# Reading a nanobody interface on an orphan Pseudomonas protein

An aspartate stands out at this site, offering a negative charge from a helix among largely uncharged neighbours. It belongs to our target, an orphan protein from Pseudomonas (possibly just one domain of it), and the binder is a nanobody.

Target sequence: MKSLLLFAAIALSGAMFVGYYEKMEDADPEKVFFIKKHPTLQIKFVNIFANEADDKKLTRLSDVERQYVIDYCNYRLGISTELKTQQDLEQCKQR

Starting binder: QVQLVESGGGLVQAEGSLRLSCLVSGDSFSFSSMGWYRQAPGKQREFVARIYPLGDTDYADSVRGRFTISKDNSKKTLYLQMGSLQPEDTAVYYCRLNGFGLYWGQGTQVTVSS

The predicted pose of the binder on its target:
Amino acid sequence: MKSLLLFAAIALSGAMFVGYYEKMEDADPEKVFFIKKHPTLQIKFVNIFANEADDKKLTRLSDVERQYVIDYCNYRLGISTELKTQQDLEQCKQR
Amino acid sequence: QVQLVESGGGLVQAEGSLRLSCLVSGDSFSFSSMGWYRQAPGKQREFVARIYPLGDTDYADSVRGRFTISKDNSKKTLYLQMGSLQPEDTAVYYCRLNGFGLYWGQGTQVTVSS
Repeated sequence: MKSLLLFAAIALSGAMFVGYYEKMEDADPEKVFFIKKHPTLQIKFVNIFANEADDKKLTRLSDVERQYVIDYCNYRLGISTELKTQQDLEQCKQR
Repeated sequence: QVQLVESGGGLVQAEGSLRLSCLVSGDSFSFSSMGWYRQAPGKQREFVARIYPLGDTDYADSVRGRFTISKDNSKKTLYLQMGSLQPEDTAVYYCRLNGFGLYWGQGTQVTVSS
């Protein structure tokens, strides 16, 4: 019982501070881990710019893609964005 | 399973106030990030406010100083206190939870008349 509680606490702490997104590396999927700028239970993020040229326009994003960008930008980069301008989108592109 | 239910919307005169509530059923309320979004007719859904598990908050520029996000972990309820309301604030307001899963509420209509 005590060991299970310790393990659960360590796992919860990891989930609160570590996130990841996926990219294709030489046709193999790869998880790119990062320390979240804000602790939260969300672990998986979508970087829509992974594996693509950095030329997608704000007006071409679906509603789902917009939310992925907002979440990624906030937790990976620490930028709270409203995604109102193309410049807002460009600052959310990640290396 | 997680469910989010918004309430508190309605019709209000300009410069008025409303308080929205979002009741969360399920686990993870205290450790999830939560927020409010809104969608006006003919527009895309836009960010309004966010509160993190530790209590930090973010606001859209258009609502900063007029709206206050808060939560009550014991009641599993997220709030949005809206003051100095303007017709431009008219929208459907949605509660969102970012936990192990990503969840939206059904929305509550806020209409601000001039």

All structures and binding effects here come from computation, with none measured. Numbering runs sequentially along each chain, without an antibody scheme. Each candidate makes substitutions in the baseline, the best binder so far.

## Tyrosine in place of Arg96

Q: Binder Arg96, in CDR3, forms a salt bridge with target Asp71 and a hydrogen bond with Gln67. Does tyrosine strengthen predicted binding?

A: No, it gets far weaker, and no reliable pose emerges. Neutral tyrosine probably cannot replace the charge pairing.

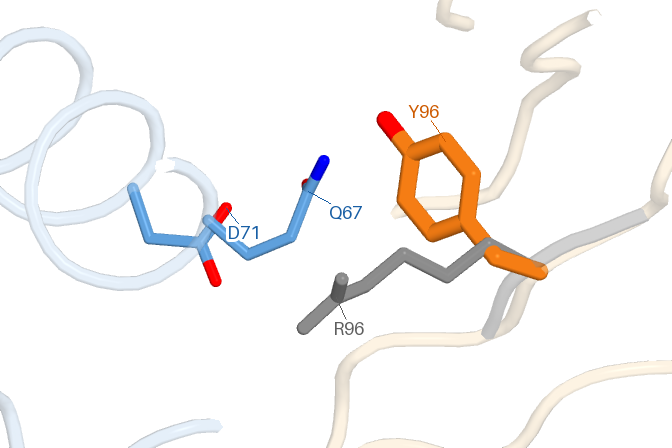
Tyrosine in place of Arg96 is overlaid on the earlier pose near Gln67 and Asp71, with old side chain gray, new orange and target blue. In every panel, a dashed line is a polar contact in that particular model; the discussion ignores those that don't recur across predictions.

## Threonine in place of Ser28, proline in place of Asn98, alanine in place of Gly99

Q: Binder Ser28 grazes target Leu41, Asn98 hydrogen-bonds to Thr40, Gln42 and Asp71, and Gly99 pairs backbones with Gln42. What is the predicted consequence?

A: Greatly reduced binding, without a dependable pose. Proline lacks asparagine's hydrogen-bond donors, though any of these substitutions could be responsible.

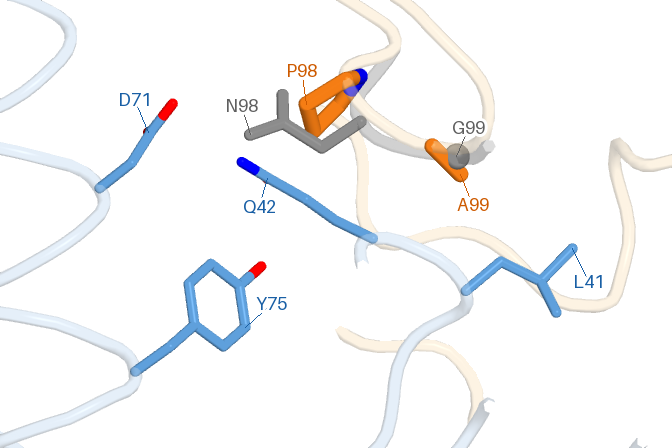
Pro98 and Ala99 are overlaid near target Leu41, Gln42 and Asp71.

## Lysine in place of Leu102

Q: Binder Leu102, in CDR3, rests against target Gln42. Does the lysine variant hold on more tightly?

A: Seemingly not; its predicted grip loosens sharply and its placement is uncertain. A flexible, charged side chain may suit this packing role poorly.

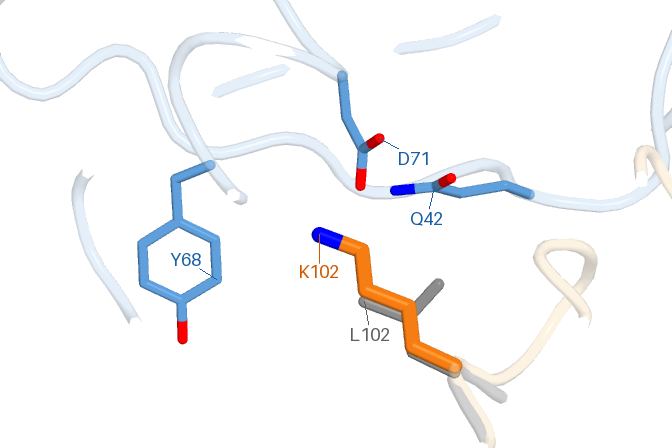
Lys102 is overlaid near target Gln42, Tyr68 and Asp71.

## Aspartate in place of Ser32, leucine in place of Tyr52, histidine in place of Gly99

Q: Binder Ser32 brushes target Thr40 and Leu41, and Gly99 bonds to Gln42's backbone. Tyr52, in CDR2, lies against target His38 and Tyr75 and hydrogen-bonds to Asn74. Does modelled binding survive intact?

A: No, it weakens greatly, leaving no trustworthy pose. Lost tyrosine contacts and crowding at the small residues are both plausible causes.

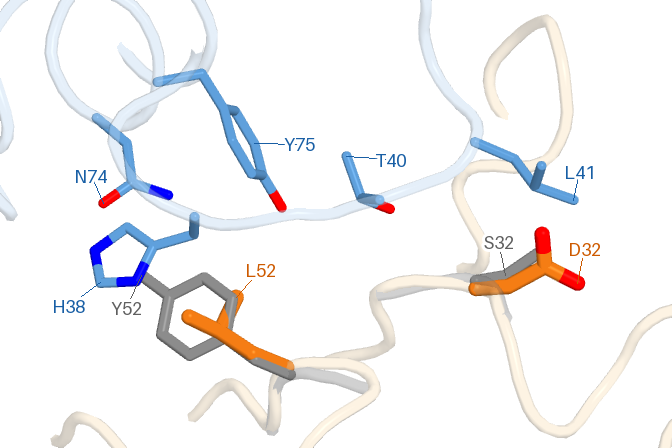
Leu52 and Asp32 are overlaid near target His38, Thr40 and Asn74.

## Threonine in place of Arg50

Q: Binder Arg50, in CDR2, leans on target Asn74 and hydrogen-bonds to Ser80. Does threonine compromise predicted binding?

A: Yes, severely, and no convincing pose remains. Threonine is probably too short to reach Ser80.

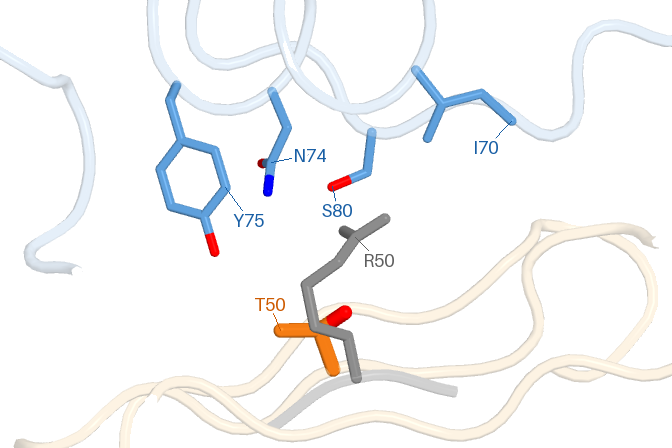
Thr50 is shown with target Ile70, Asn74, Tyr75 and Ser80.

## Glutamine in place of Ser32, asparagine in place of Ser33, glutamine in place of Tyr52

Q: Binder Ser32 skims target Thr40 and Leu41, Ser33 hydrogen-bonds to Thr40 and Tyr75, and Tyr52 meets His38, Asn74 and Tyr75. Do these amides strengthen predicted binding?

A: No, it gets much weaker, with no reliable pose. Amides can hydrogen-bond but may have the wrong shapes here; their individual effects are unresolved.

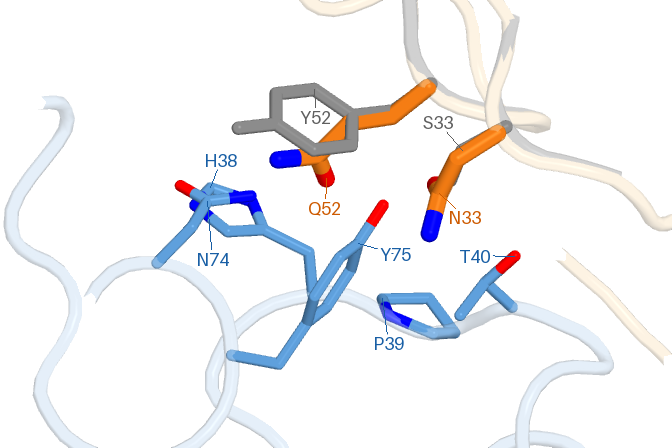
Gln52 and Asn33 are overlaid near target His38, Thr40 and Tyr75.

## Serine in place of Tyr52

Q: Binder Tyr52 packs against target His38 and Tyr75 while bonding to Asn74. What does serine mean for predicted binding?

A: A large reduction, and an uncertain pose. Serine keeps a hydroxyl but presumably lacks the ring's reach and packing surface.

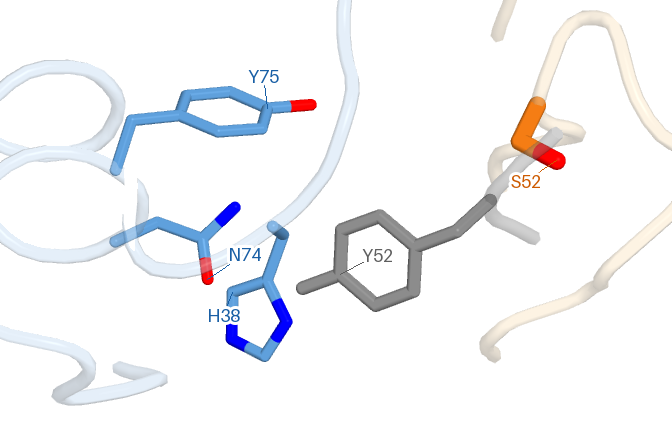
Ser52 is shown with target His38, Asn74 and Tyr75.

## Phenylalanine in place of Tyr52

Q: Phenylalanine keeps the ring that meets target His38 and Tyr75 but drops the hydroxyl, Asn74's likely partner. Does this variant hold on more tightly?

A: Seemingly not; its modelled grip loosens drastically, without a dependable pose. Together with serine, this suggests the position needs both ring and hydroxyl.

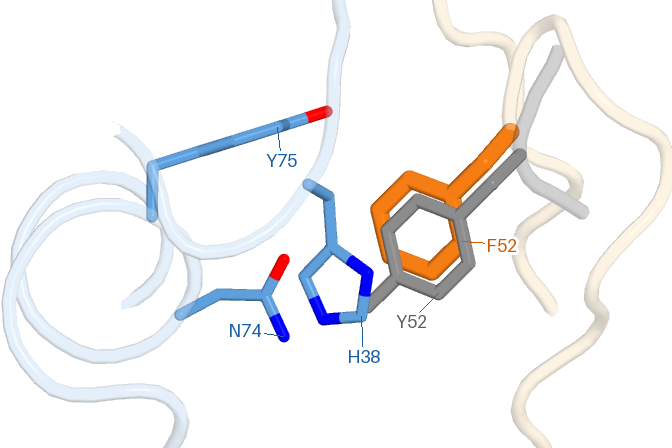
Phe52 is shown with target His38, Asn74 and Tyr75.

## Serine in place of Asp27, isoleucine in place of Ser28, leucine in place of Phe100

Q: In the binder's CDR1, Asp27 has no stable contact and Ser28 grazes target Leu41. Phe100, in CDR3, covers target Leu41 and Ile43. Does predicted binding survive intact?

A: Yes, and it improves, so this candidate becomes the baseline. Ile28 and Leu100 both pack against Leu41, packing on Ile43 fades, and Ser27 still lacks a steady partner. Better hydrophobic cover for Leu41 may explain the gain, but no substitution can be credited alone.

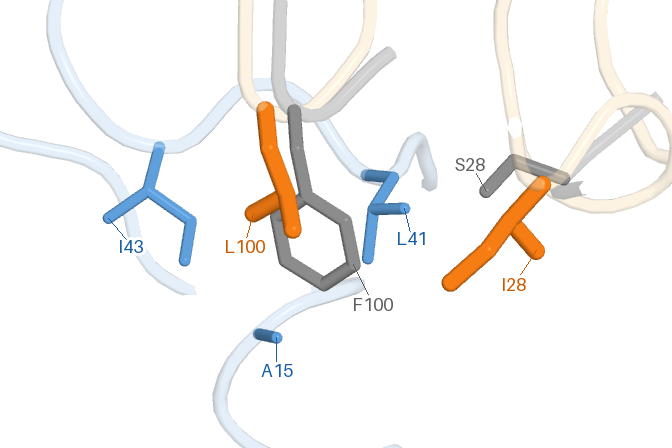
Leu100 and Ile28 are shown with target Ala15, Leu41 and Ile43.

## Phenylalanine in place of Leu54, tyrosine in place of Arg96, tyrosine in place of Leu100

Q: Binder Leu54 touches target Pro39, Arg96 pairs with Asp71, and Leu100 touches Leu41. Do these aromatics compromise predicted binding?

A: Yes, heavily, and no credible pose appears. Tyr96 was damaging alone, so the other rings cannot be judged.

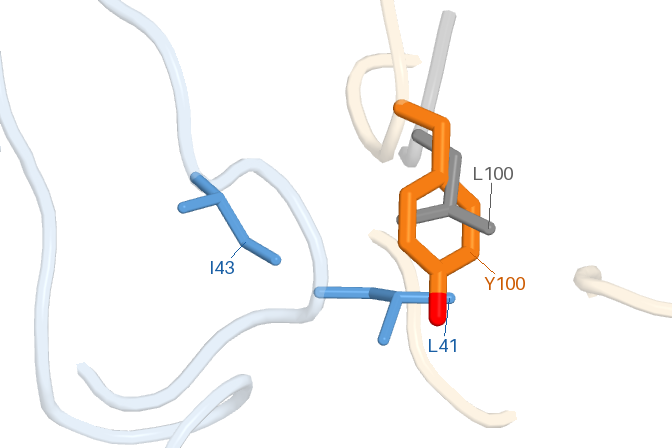
Tyr100 is overlaid near target Leu41 and Ile43.

## Leucine in place of Arg96, aspartate in place of Asn98, aspartate in place of Leu102

Q: Binder Arg96 and Asn98 engage target Asp71, while Asn98 and Leu102 contact Gln42. Does this candidate strengthen predicted binding?

A: No, it gets weaker and the pose shifts. Leu96 and Asp102 find no steady partners, and Asp98 sits near the like charge of target Glu52. An acidic CDR3 probably suits Asp71 poorly.

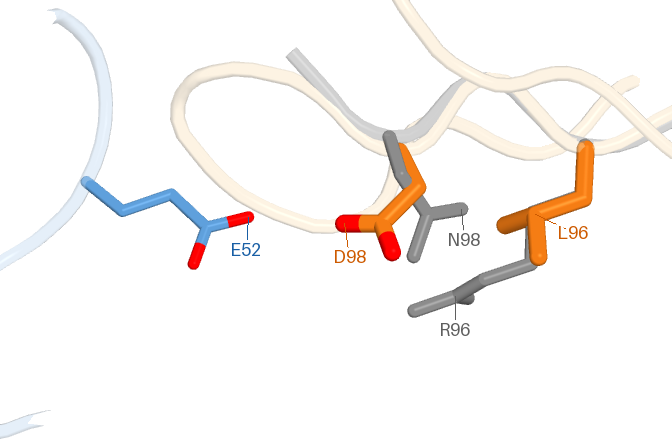
Asp98 and Leu96 are shown with target Glu52, the old binder overlaid on the new pose.

## Glycine in place of Pro53

Q: Binder Pro53, in CDR2, nestles against target Met16, Pro39 and Thr40. What is the predicted consequence of glycine?

A: Enhanced binding, making this the new baseline. Gly53 forms a backbone hydrogen bond with target Pro39, plausibly because glycine has the backbone NH that proline lacks.

Elsewhere, binder Tyr52 gains packing on target Asn74, Leu54 reaches Met16, and Asp58 hydrogen-bonds to Ser80. Binder Ala60 and Leu100 lose their packing on target Glu82 and Leu41, respectively.

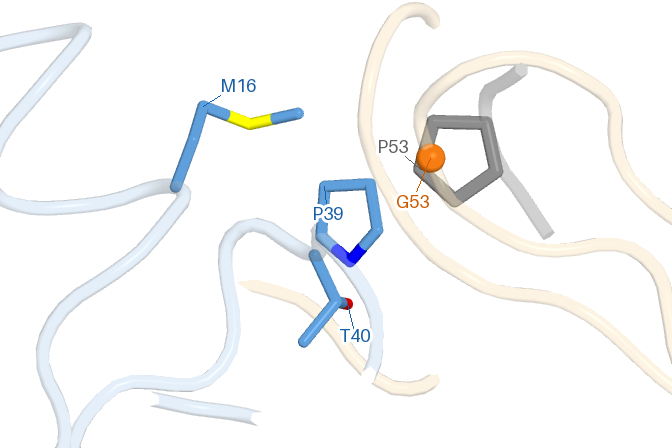
Gly53 is shown with target Met16, Pro39 and Thr40.

## Threonine in place of Arg50, phenylalanine in place of Asp58, leucine in place of Arg96

Q: Binder Arg50 and Asp58 hydrogen-bond to target Ser80, and Arg96 engages Gln67 and Asp71. Does this variant hold on more tightly?

A: Seemingly not; its predicted grip is far looser and its pose unclear. Several polar links are removed together, and Thr50 alone was already costly.

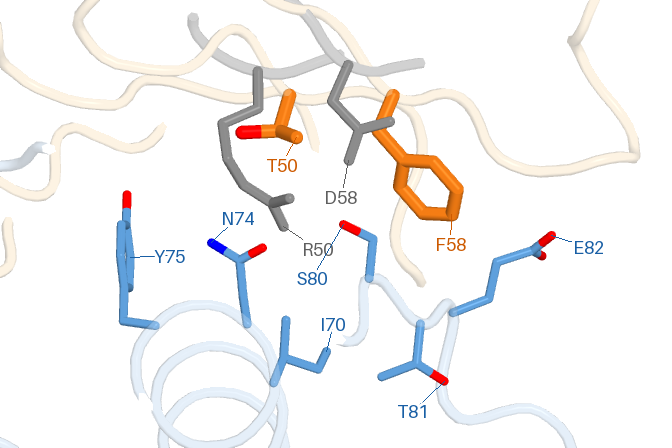
Phe58 and Thr50 are shown with target Asn74, Ser80 and Glu82.

## Histidine in place of Tyr52, tryptophan in place of Arg96, aspartate in place of Gly99

Q: Binder Tyr52 contacts target His38, Asn74 and Tyr75, Arg96 engages Gln67 and Asp71, and Gly99 now only skims Leu41 and Gln42. Does computed binding survive intact?

A: No, it weakens greatly, with no reliable pose. Losing either the tyrosine or the salt bridge might suffice.

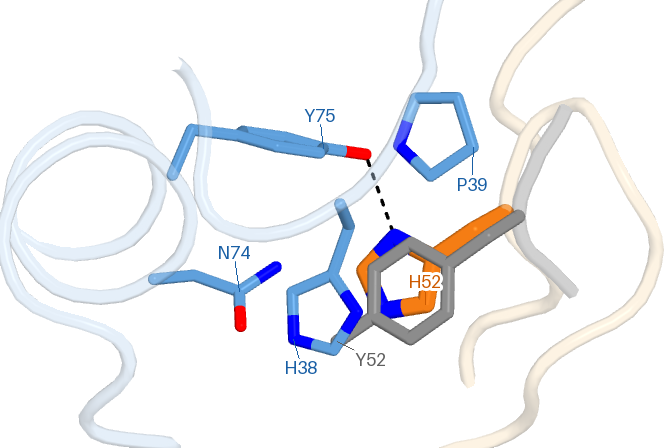
His52 is shown with target His38, Pro39, Asn74 and Tyr75.

## Asparagine in place of Arg96, histidine in place of Asn98, isoleucine in place of Gly99

Q: Binder Arg96 engages target Gln67 and Asp71, Asn98 bonds to Thr40, Gln42 and Asp71, and Gly99 brushes Leu41 and Gln42. Do these substitutions compromise predicted binding?

A: Yes, severely. In a different pose, His98 hydrogen-bonds to target Asp55 and the Glu52 backbone, while Asn96 and Ile99 lack stable contacts. The new bonds apparently cannot replace the original network.

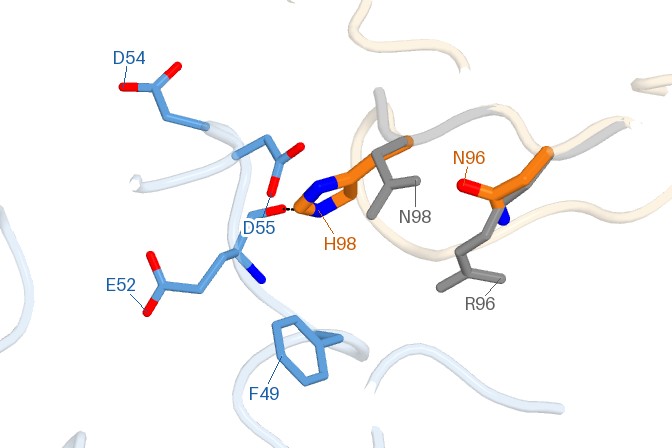
His98 and Asn96 are shown with target Glu52 and Asp55, the old binder overlaid on the new pose.

## Histidine in place of Ser33, aspartate in place of Gly53, proline in place of Leu100

Q: Binder Ser33 bonds to target Thr40 and Tyr75, Gly53 bonds to Pro39, and Leu100 lightly touches Leu41 and Ile43. Does this candidate strengthen predicted binding?

A: No, it gets far weaker, without a convincing pose. Larger side chains may crowd the target loop, or proline may distort CDR3.

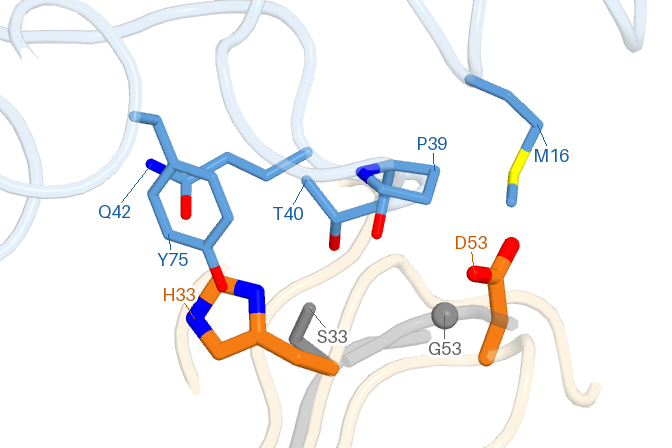
His33 and Asp53 are overlaid near target Pro39, Thr40 and Tyr75.

## Aspartate in place of Ser30, methionine in place of Asp58, asparagine in place of Gly99

Q: Binder Ser30 and Gly99 graze target Leu41, Gly99 also skims Gln42, and Asp58 bonds to Ser80. What is the predicted consequence?

A: Greatly reduced binding, in an altered pose. Met58 lies against target Gln86 and Gln87, while Asp30 and Asn99 lack steady partners. Losing the Ser80 bond may contribute, but the cause is not isolated.

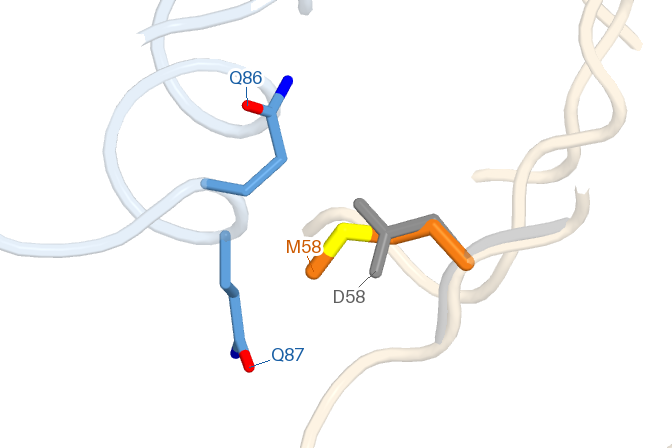
Met58 is shown with target Gln86 and Gln87, the old binder overlaid on the new pose.

## Leucine in place of Ser32

Q: Binder Ser32, in CDR1, only brushes target Thr40 and Leu41. Does the leucine variant hold on more tightly?

A: Seemingly not; its predicted grip loosens sharply, with no dependable pose. Such light contacts do not explain this. Aspartate and glutamine here also appeared in much weaker candidates, so space may be limited.

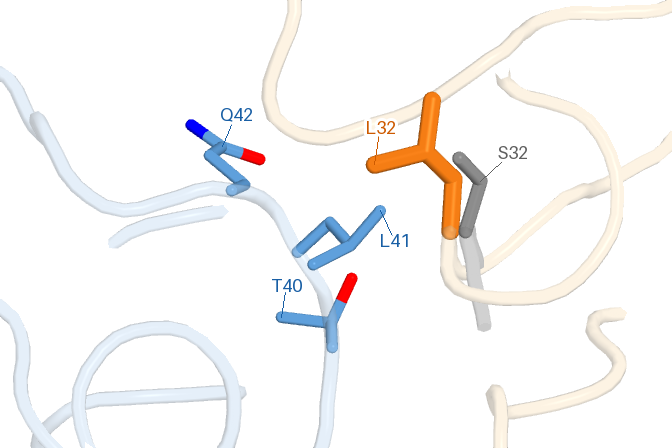
Leu32 is overlaid near target Thr40, Leu41 and Gln42.

## What this target wants

The best design carries forward Ser27, Ile28, Gly53 and Leu100. It is predicted to bind far better than the start, with a confidently modelled interface.

Final binder: QVQLVESGGGLVQAEGSLRLSCLVSGSIFSFSSMGWYRQAPGKQREFVARIYGLGDTDYADSVRGRFTISKDNSKKTLYLQMGSLQPEDTAVYYCRLNGLGLYWGQGTQVTVSS

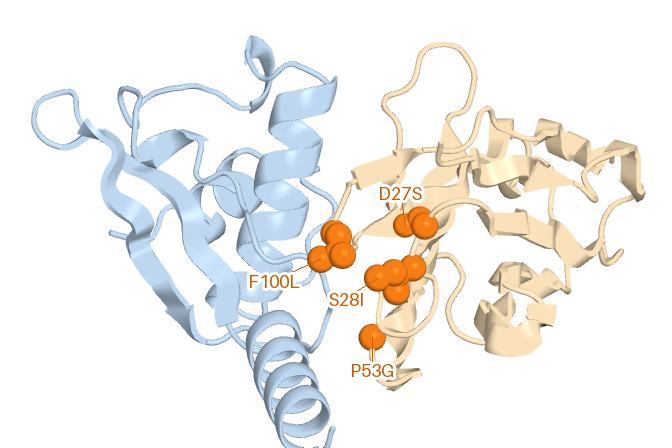
The final complex shows the target in pale blue, the binder in pale orange and changed side chains as orange spheres.

The predictions favor a positive Arg96 opposite target Asp71, a long Arg50 reaching target Ser80, and Tyr52, with both ring and hydroxyl, against target His38, Asn74 and Tyr75.

Along the target's Pro39–Gln42 loop, they favor backbone bonding from binder Gly53 and Phe31, a small Ser32, and hydrophobic packing from Ile28, Phe31, Leu54 and Leu102. Binder Ser33, Asp58 and Asn98 add hydrogen bonds that look worth keeping, as does the small Gly99, though these were changed only in combinations. Framework residues Tyr37, Gln44 and Trp104 meet the target helix at Arg66 and Gln67, but remain untested.

The predictions argue against removing either of those arginines, replacing Tyr52 even with phenylalanine, enlarging Ser32 or putting a charge at binder position 102.